# Shaping a minibinder against a bacterial globin

The site considered here, on a globin from Gammaproteobacteria, poses a problem of mixed chemistry. Aromatic and aliphatic side chains lie beside lysine, arginine and exposed backbone groups, so a binder must cover nonpolar surface while accommodating polar groups that would otherwise face water.

The target sequence, which may be one domain of the protein, is: MQSKNGEYGVGENSYQMAGGLAGITRLVDEFYQNMDQFSSSKKIRDMHPSDLTDPRQKLAYFLSGWLGGPKLYSEHYGTINIPAAHKHLSVGHRESEAWLYCMQQAIENQPYQADFKVYLMQQLRVPAERIRQISGS

The starting design is an 85-residue minibinder: HNLSPPARAAARRLVSLYHQTVHTLRMDGEYFVDPGSSGEEVESDRRFQRAHAERQFAIMAAIARAYGLEPLYRELRRRIERELQ

In silico complex, binder last:
């Protein structure tokens, strides 16, 4: 076990290690700042509206539930239909890796323990890969 | 305390991988399959879940062989197999 504060993926442990909703919000804010900034993420950024307020909230609420915290996405937006929302997009390997790179850089800047940073990156590859598969390659 | 420090660390890693695997399968099922999903979407998700679990099994099996932890691996694998059903 690499965790110092409990078993990642058990109960709310990962959510709490991420800093709860406040910490997740900071992570997501930096993630989207990276997406605006990096040339490699231009195609992914162009799939988003100019105003990122709604995408920021949706991603933060999604991550809350994904990490074992409150199911805020479904509470606020209703049934999650990620396949339907992404079937029309052109997310290939380059776009998926660009998304993950924006996230990796945001994670590196957070006050997280080193083993949690590794765990969080590994976890986020899962939904990134599912979205790539749903949208096609 | 009866296992060597490396074997104890390996056992903890197996349990951690088990928890991470179960968590991932449950979140995938919750977020990527819904009552309105087509039969093809359900089958695609089942293939993804099986493929993910098999990758985790390969890692866990290698650790178990290296440290003589096969009984623990077999029990954890059995629990993950129940999640795939």
């Amino acid at each position: 076990m690499q965790s110092k504060n409990g078993e990642y993926g058990v109960g709310e442990n990962s959510y709490q290690m991420a800093g709860g909703l406040a910490g997740i919000t900071r992570l997501v804010d930096e993630f989207y700042q990276n997406m605006d900034q990096f040339s490699s993420s231009k195609k992914i950024r162009d799939m988003h509206p100019s105003d990122l307020t709604d995408p920021r909230q949706k991603l933060a609420y999604f991550l809350s539930g994904w990490l074992g915290g409150p199911k805020l996405y479904s509470e606020h937006y209703g049934t999650i239909n990620i396949p339907a929302a992404h079937k029309h997009l052109s997310v290939g390997h380059r776009e998926s890796e660009a998304w993950l790179y924006c996230m990796q850089q945001a994670i590196e800047n957070q006050p997280y323990q080193a083993d949690f940073k590794v765990y969080l990156m590994q976890q986020l590859r899962v939904p990134a890969e599912r979205i790539r598969q749903i949208s096609g390659s | 305390h009866n296992l060597s420090p490396p074997a104890r660390a390996a056992a903890r890693r197996l349990v951690s991988l088990y928890h991470q695997t179960v968590h991932t399968l449950r979140m995938d099922g919750e977020y990527f399959v819904d009552p309105g999903s087509s039969g093809e979407e359900v089958e695609s998700d089942r293939r993804f879940q099986r493929a993910h679990a098999e990758r985790q099994f390969a890692i866990m099996a290698a650790i178990a062989r290296a440290y003589g932890l096969e009984p623990l691996y077999r029990e954890l694998r059995r629990r993950i197999e129940r999640e795939l059903q």

All structures and outcomes described here come from computational prediction, not from experiment. Each variant is made from the best design so far, called the baseline, and is compared with it. Edits always refer to the binder.

## The first helix and its approach to target Trp66

The starting binder meets the globin with two helices and the loop between them. Its first helix lays His23, Met27 and Tyr31 around target Trp66, its loop contributes Phe32, and its second helix brings Asp45 and Phe48 up to target Arg130.

In this model, A9G appears to leave the binder far worse at binding the target. Position 9 lies in the first helix and has no stable contact with the globin as either alanine or glycine, yet binder Phe32 loses its contact with target Trp66. Glycine favors helices much less than alanine does, so a less stable scaffold is a plausible, though indirect, explanation.

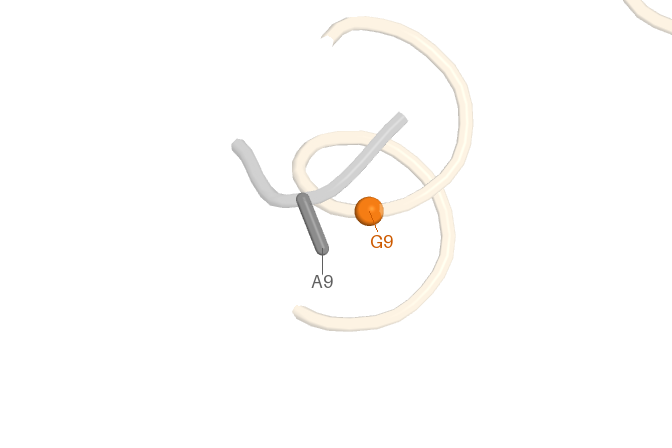
The A9G site, with the old side chain gray and the new one orange; target residues, blue in close-ups, are too distant to be drawn here. Throughout, dashed lines are the polar contacts of just the one model drawn; some don't hold up in repeat predictions, and the text doesn't count them.

The variant combining A9G with M27R is predicted to bind far less tightly than the baseline. Binder Met27 originally rests against target Trp66, but the model cannot place the edited binder reliably, so no new contacts can be described. Since A9G is very damaging alone, this result says little about arginine at position 27.

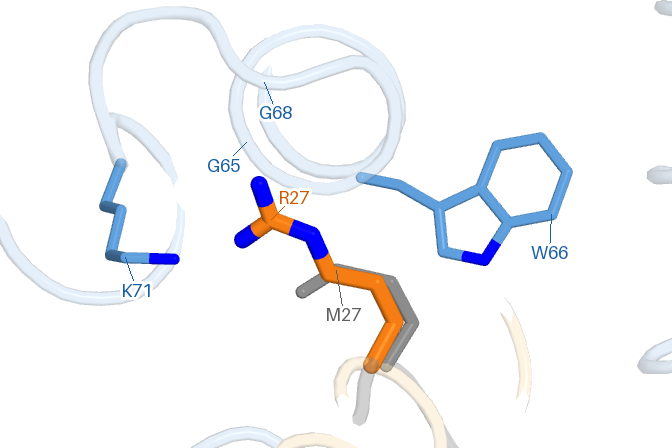
M27R shown with target Gly65, Trp66, Gly68 and Lys71.

For Y31L, the prediction is a large setback. Binder Tyr31, at the end of the first helix, nestles among target Phe62, Gly65, Trp66, Ile80 and Ile82 and hydrogen-bonds to the Trp66 backbone. With leucine, no dependable binding arrangement emerges. Leucine remains hydrophobic but lacks both the broad ring and the hydroxyl, and either loss could matter. The starting design remains the baseline.

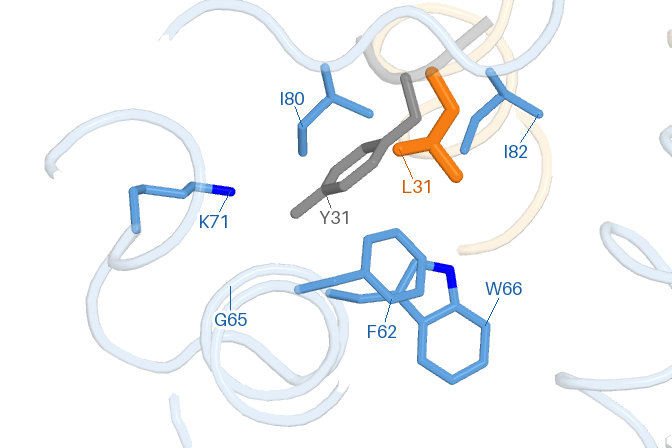
Y31L shown with target Phe62, Gly65, Trp66, Ile80 and Ile82.

## The loop and its flanking helices

According to the structural model, F32L together with H52F increases binding to the target. In the binder's loop, leucine keeps the contacts with target Trp66, Pro127 and Arg130 but gives up Ile82 and Ile134. In the second helix, Phe52 settles against target Val126, which histidine only grazes. Binder Asp34 also gains a contact with target Pro83 and a salt bridge to Lys87. Better nonpolar coverage of the valine may outweigh the smaller loop side chain, although neither edit is tested alone. Both are carried forward.

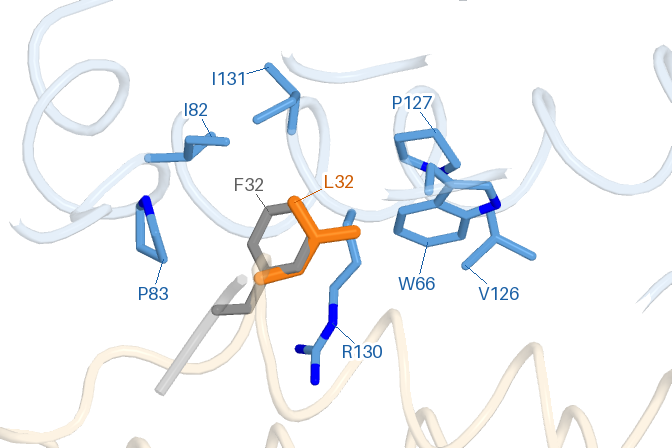
F32L among target Trp66, Ile82, Pro127 and Arg130.

In this model, L32F with D45N appears to make the binder better at engaging the target. The restored Phe32 reaches target Phe62, Ile82 and Ile131 in addition to Trp66, Pro127 and Arg130. In the second helix, Asn45 hydrogen-bonds to target Arg130 in place of the aspartate's salt bridge. Binder Glu30 and Tyr31 pick up target Thr79, while Tyr31 leaves target Gly65 and binder Asp34 loses its recent contacts. Fuller occupation of the hydrophobic pocket is a reasonable explanation, but the asparagine's share is unknown. The new baseline differs from the start by D45N and H52F.

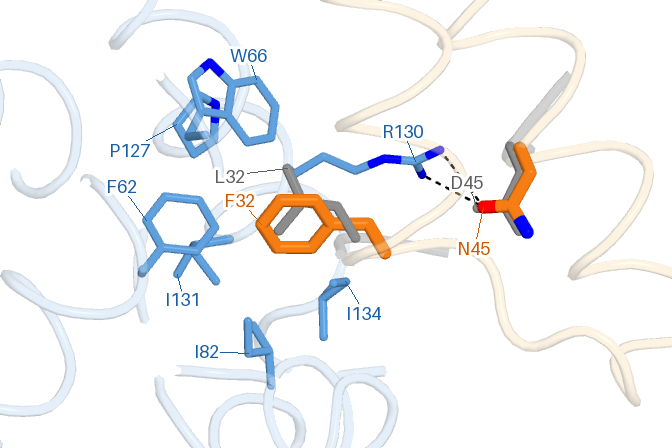
L32F and D45N with target Phe62, Trp66, Ile82, Pro127, Arg130 and Ile131.

The complex with the F32Q variant is computed to be far weaker than the baseline complex. Glutamine touches only target Pro83 and Arg130, abandoning the ring's contacts with Phe62, Trp66, Ile82, Pro127 and Ile131. Neighboring residues adjust, with binder Tyr31 leaving target Thr79 and forming a backbone hydrogen bond to Ile82. A polar amide is costly to bury without partners, which probably makes it a poor occupant of this pocket.

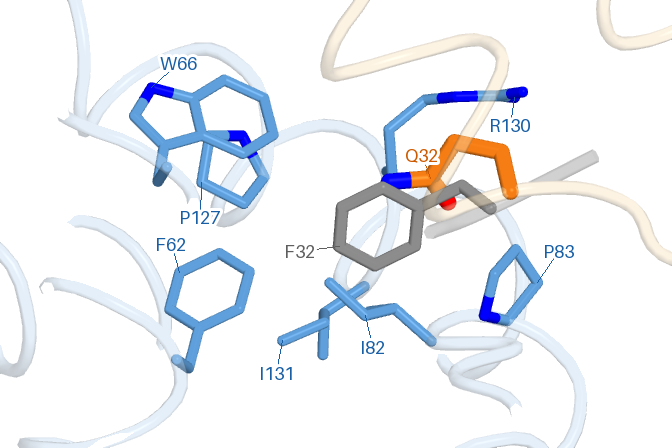
F32Q with target Trp66, Ile82, Pro83, Pro127 and Arg130.

A7V amounts to a neutral change in predicted binding. Neither side chain makes a lasting target contact from this early position in the first helix, so the extra bulk presumably has nothing to act on. The edit is not retained.

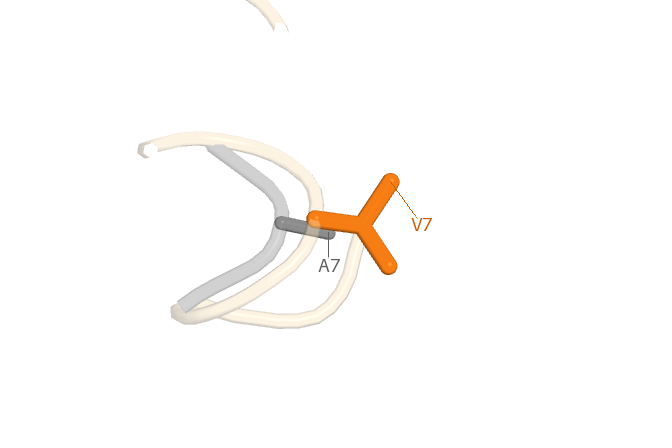
The A7V site, with no target residue near enough to be drawn.

According to the structural model, R12H with F48Q greatly decreases binding. Position 12, in the first helix, stays clear of the target in both forms. Binder Phe48, in the second, lies across target Val126, Glu129 and Arg130, whereas glutamine retains only Arg130 of these and adds a hydrogen bond to Gln133. Contacts around binder Tyr31 and Phe32 also shift. The new bond seems a poor exchange for aromatic coverage, though a contribution from R12H cannot be excluded.

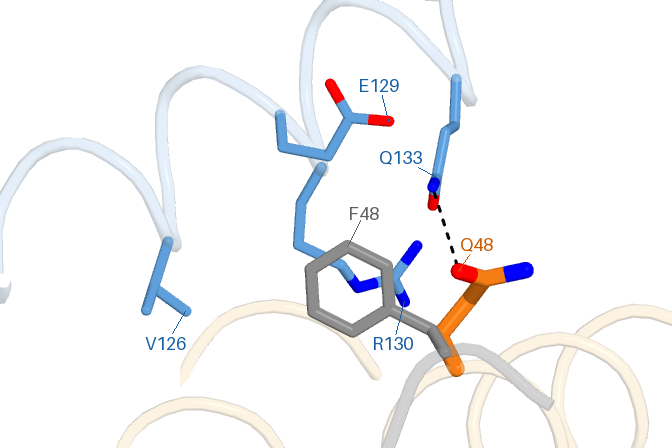
F48Q beside target Val126, Glu129, Arg130 and Gln133.

## Along the first helix and into the loop

In this model, D28I appears to leave the binder better at binding the globin. Binder Asp28 forms a salt bridge with target Arg130; isoleucine gives this up and leans on target Val126. Binder Ser44 now hydrogen-bonds to the arginine, and binder Phe32 gains target Pro83 and Ile134 while losing Phe62. The contacts of binder Glu30 and Tyr31 with target Thr79 disappear. Covering the valine may be worth more than the charge pair, especially when the arginine finds another polar partner. D28I joins the baseline.

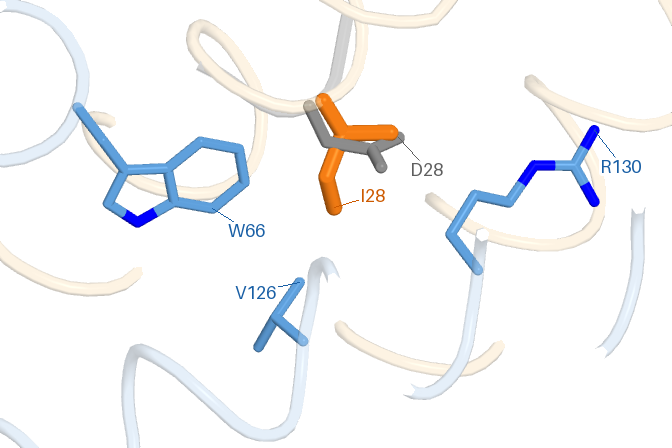
D28I with target Trp66, Val126 and Arg130.

The variant carrying P6A and H23Q is expected to bind about as tightly as the baseline. Position 6 has no persistent target contact before or after. Like the histidine, binder Gln23 sits against target Gly9, but its hydrogen bond goes to the backbone of target Gly11 instead of Trp66. One polar contact apparently substitutes for another, and the baseline is unchanged.

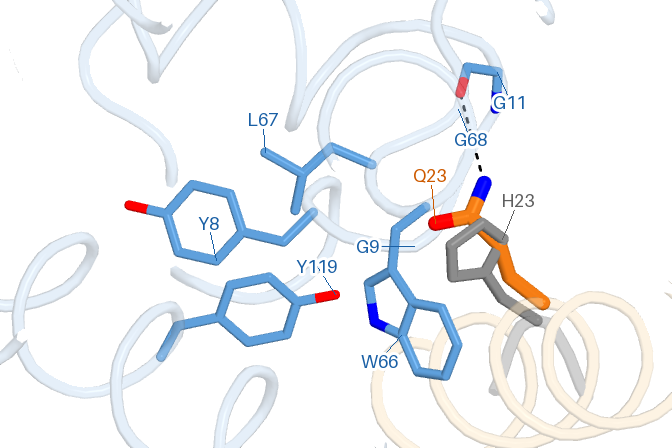
H23Q near target Gly9, Gly11 and Trp66.

The pair Q20W and N45W is a large predicted setback. In the first helix, Trp20 keeps the glutamine's contact with target Tyr119 and extends to Gln122 and Gln123. In the second, Trp45 loses the hydrogen bond to target Arg130 and scarcely reaches it. Meanwhile binder Tyr31 loses target Ile82, and binder Phe32 trades target Ile131 and Ile134 for Val126. One or both bulky rings may push the binder out of its close fit.

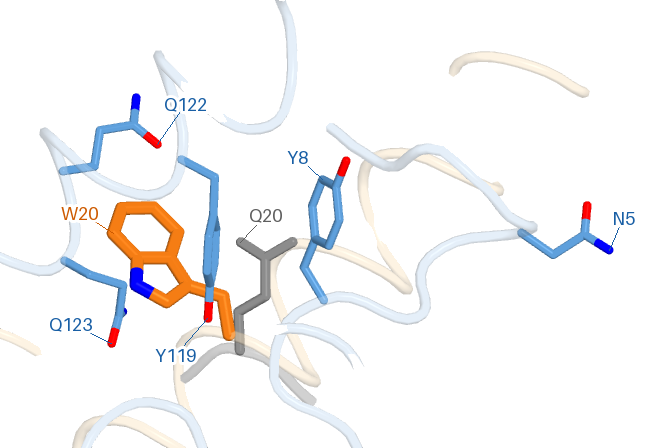
Q20W with target Tyr119, Gln122 and Gln123.

According to the structural model, R13N with E30D leaves binding essentially unaffected. Both lie in the first helix, where position 13 holds no regular target contact either way. Binder Asp30 keeps the salt bridge to target Lys71 without the longer glutamate's packing against it, suggesting that this packing adds little. Neither edit is kept.

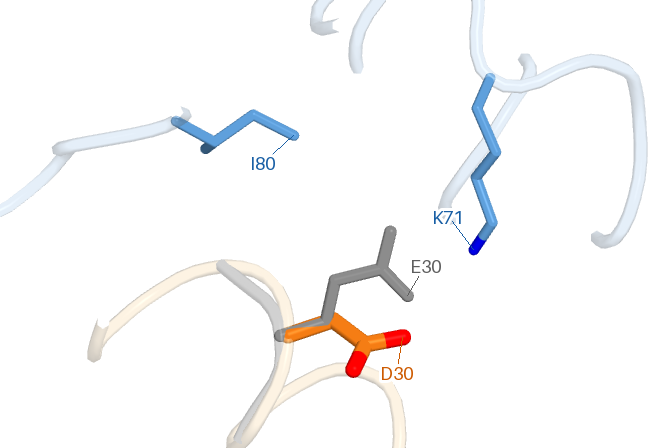
E30D beside target Lys71 and Ile80.

In this model, M27K with G29P appears to make the binder no better or worse. Binder Lys27 preserves the methionine's contact with target Trp66 and adds a hydrogen bond to the backbone of Gly65, but brings a positive charge near target Lys71. These effects may cancel. Position 29 does not engage the target in either form, and proline is perhaps tolerated because the helix is about to end. The baseline stands.

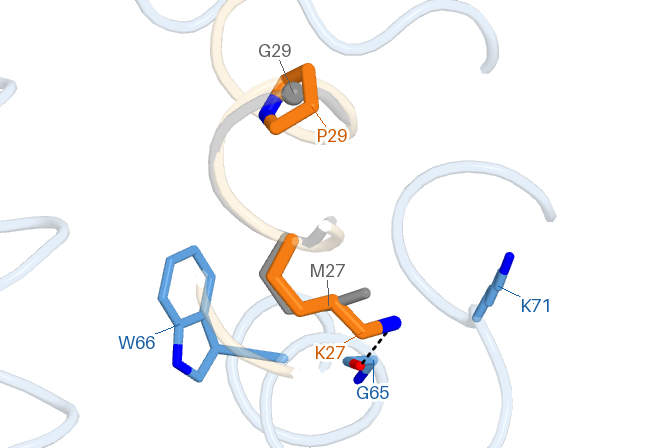
M27K and G29P with target Gly65, Trp66 and Lys71.

The P35L variant is modelled as binding about as tightly as the baseline, and is not adopted. Neither residue at this loop position keeps a contact with the globin, and the loop apparently does not depend on the proline's rigidity.

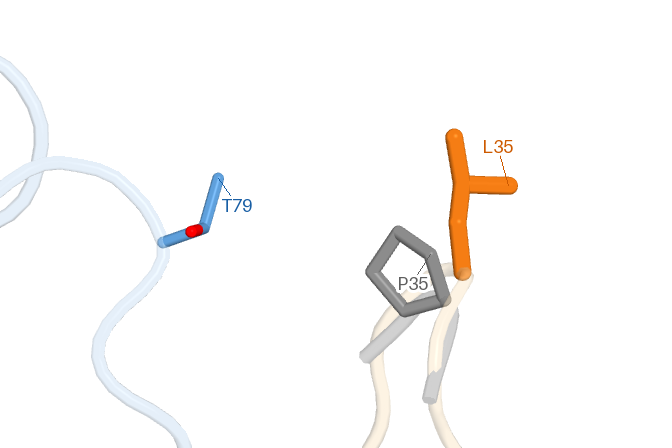
P35L shown with target Thr79.

Taken together, V22L and M27E are computed to be a neutral change. Position 22, in the first helix, remains outside the interface. Binder Glu27 still lies against target Trp66 and gains a salt bridge with Lys71, without evident net benefit, so Met27 stays. Methionine, lysine and glutamate all offer methylene groups to the tryptophan, which may matter more here than charge.

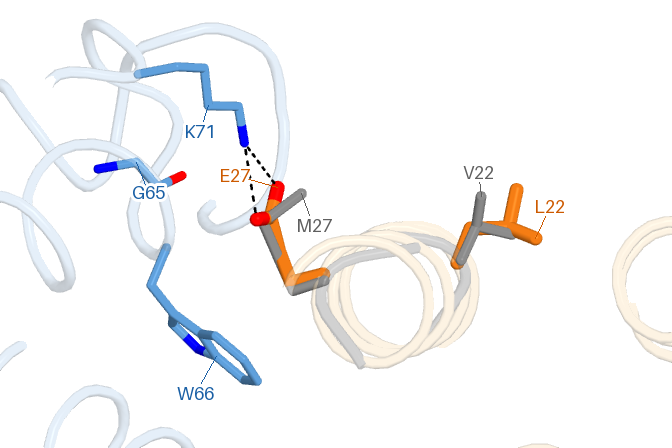
M27E and V22L with target Gly65, Trp66 and Lys71.

## Around target Arg130

According to the structural model, F32V with E41Q decreases binding. In the baseline, binder Phe32 touches target Trp66, Ile82, Pro83, Pro127, Arg130, Ile131 and Ile134, whereas valine reaches only the arginine. In the second helix, Gln41 loses the glutamate's salt bridge to target Lys87 and merely brushes Arg130. Valine seems too short for the pocket, although the lost charge pair could also contribute.

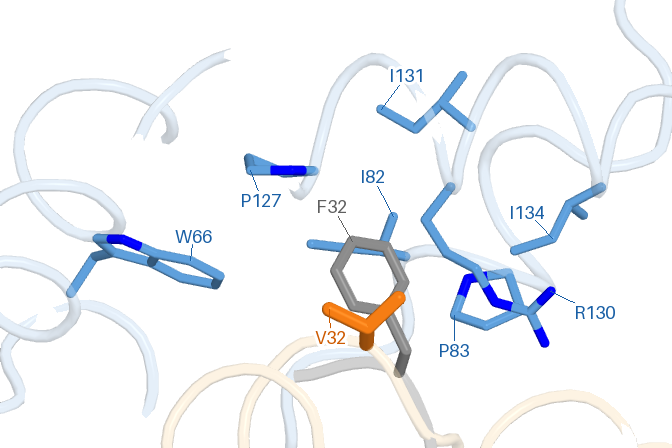
F32V among target Trp66, Ile82, Pro83, Pro127, Arg130, Ile131 and Ile134.

In this model, I28W with S44N appears to leave the binder far worse at binding. Binder Trp28 touches target Arg130 as well as Val126, but Asn44, in the second helix, fails to keep the serine's hydrogen bond to that arginine. Binder Tyr31 loses target Ile82, and binder Phe32 shifts from target Pro83 and Ile131 toward Val126. As in the earlier tryptophan variant, added bulk may disturb the aromatic contacts, but its effect cannot be separated from that of the lost hydrogen bond.

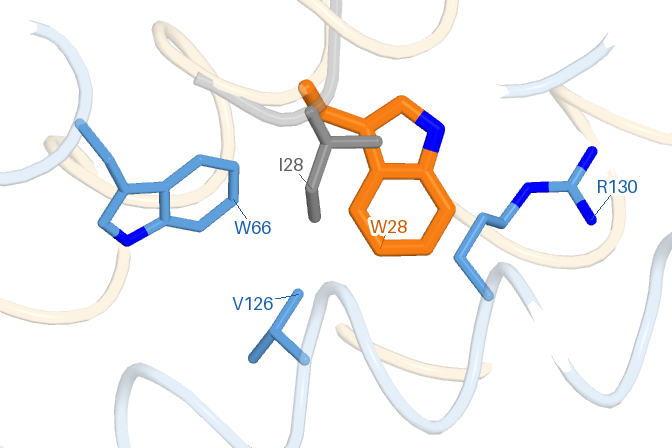
I28W with target Trp66, Val126 and Arg130.

The variant carrying E41G and F48R is predicted to bind far less tightly than the baseline. Glycine removes the salt bridge to target Lys87 and may loosen the second helix. Binder Arg48 gives up the ring's contacts with target Val126, Glu129 and Gln133 and sets its positive charge against target Arg130. Binder Phe32 also slips from target Pro83, Ile131 and Ile134 toward Val126. Repulsion, lost packing and added flexibility could all play a part.

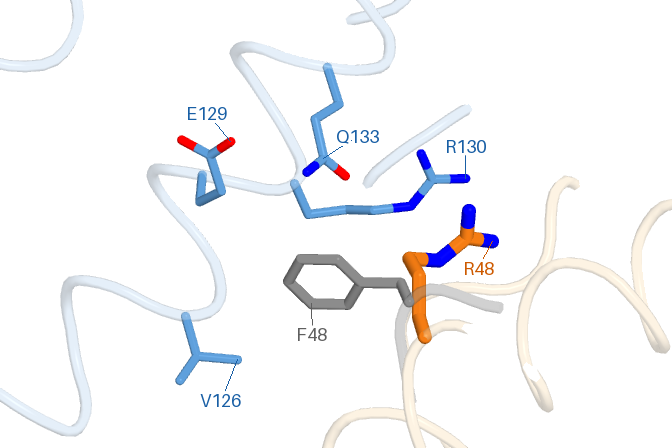
F48R beside target Val126, Glu129, Arg130 and Gln133.

## The interface as a whole

The best design overall carries D28I, D45N and H52F, and its predicted binding is far better than that of the start, with a confidently modelled interface.

Its sequence is: HNLSPPARAAARRLVSLYHQTVHTLRMIGEYFVDPGSSGEEVESNRRFQRAFAERQFAIMAAIARAYGLEPLYRELRRRIERELQ

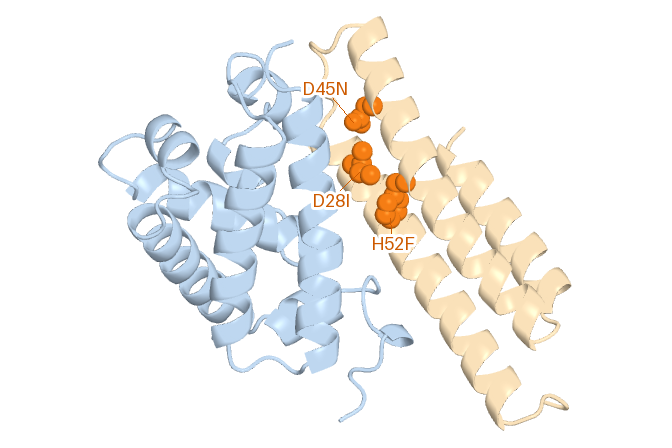
The whole final complex, with the target pale blue, the binder pale orange and side chains that differ from the start as orange spheres.

The predictions favor an aromatic core at binder positions 31 and 32. Tyrosine at 31 combines packing with hydrogen bonds to the backbone of target Phe62 and Trp66, and phenylalanine at 32 fills the pocket bounded by target Trp66, Ile82, Pro127 and Ile131. Leucine at 32 is tolerated alongside H52F. The predictions also favor nonpolar cover for target Val126, supplied by binder Ile28, Phe48 and Phe52. Target Arg130 can be served by small neutral partners, binder Ser44 and Asn45, while acidic residues at binder positions 30 and 41 pair with target Lys71 and Lys87. Binder position 27 accepts flexible side chains of either charge.

The clearest things to avoid, each tested alone, are leucine at 31, glutamine at 32 and glycine at helical position 9. Paired edits argue more tentatively against valine at 32, polar or positive replacements for binder Phe48, removal of the charge at 41, and tryptophans at 20, 28 or 45. In these models, added contacts at the edge do not make up for a disturbed aromatic core.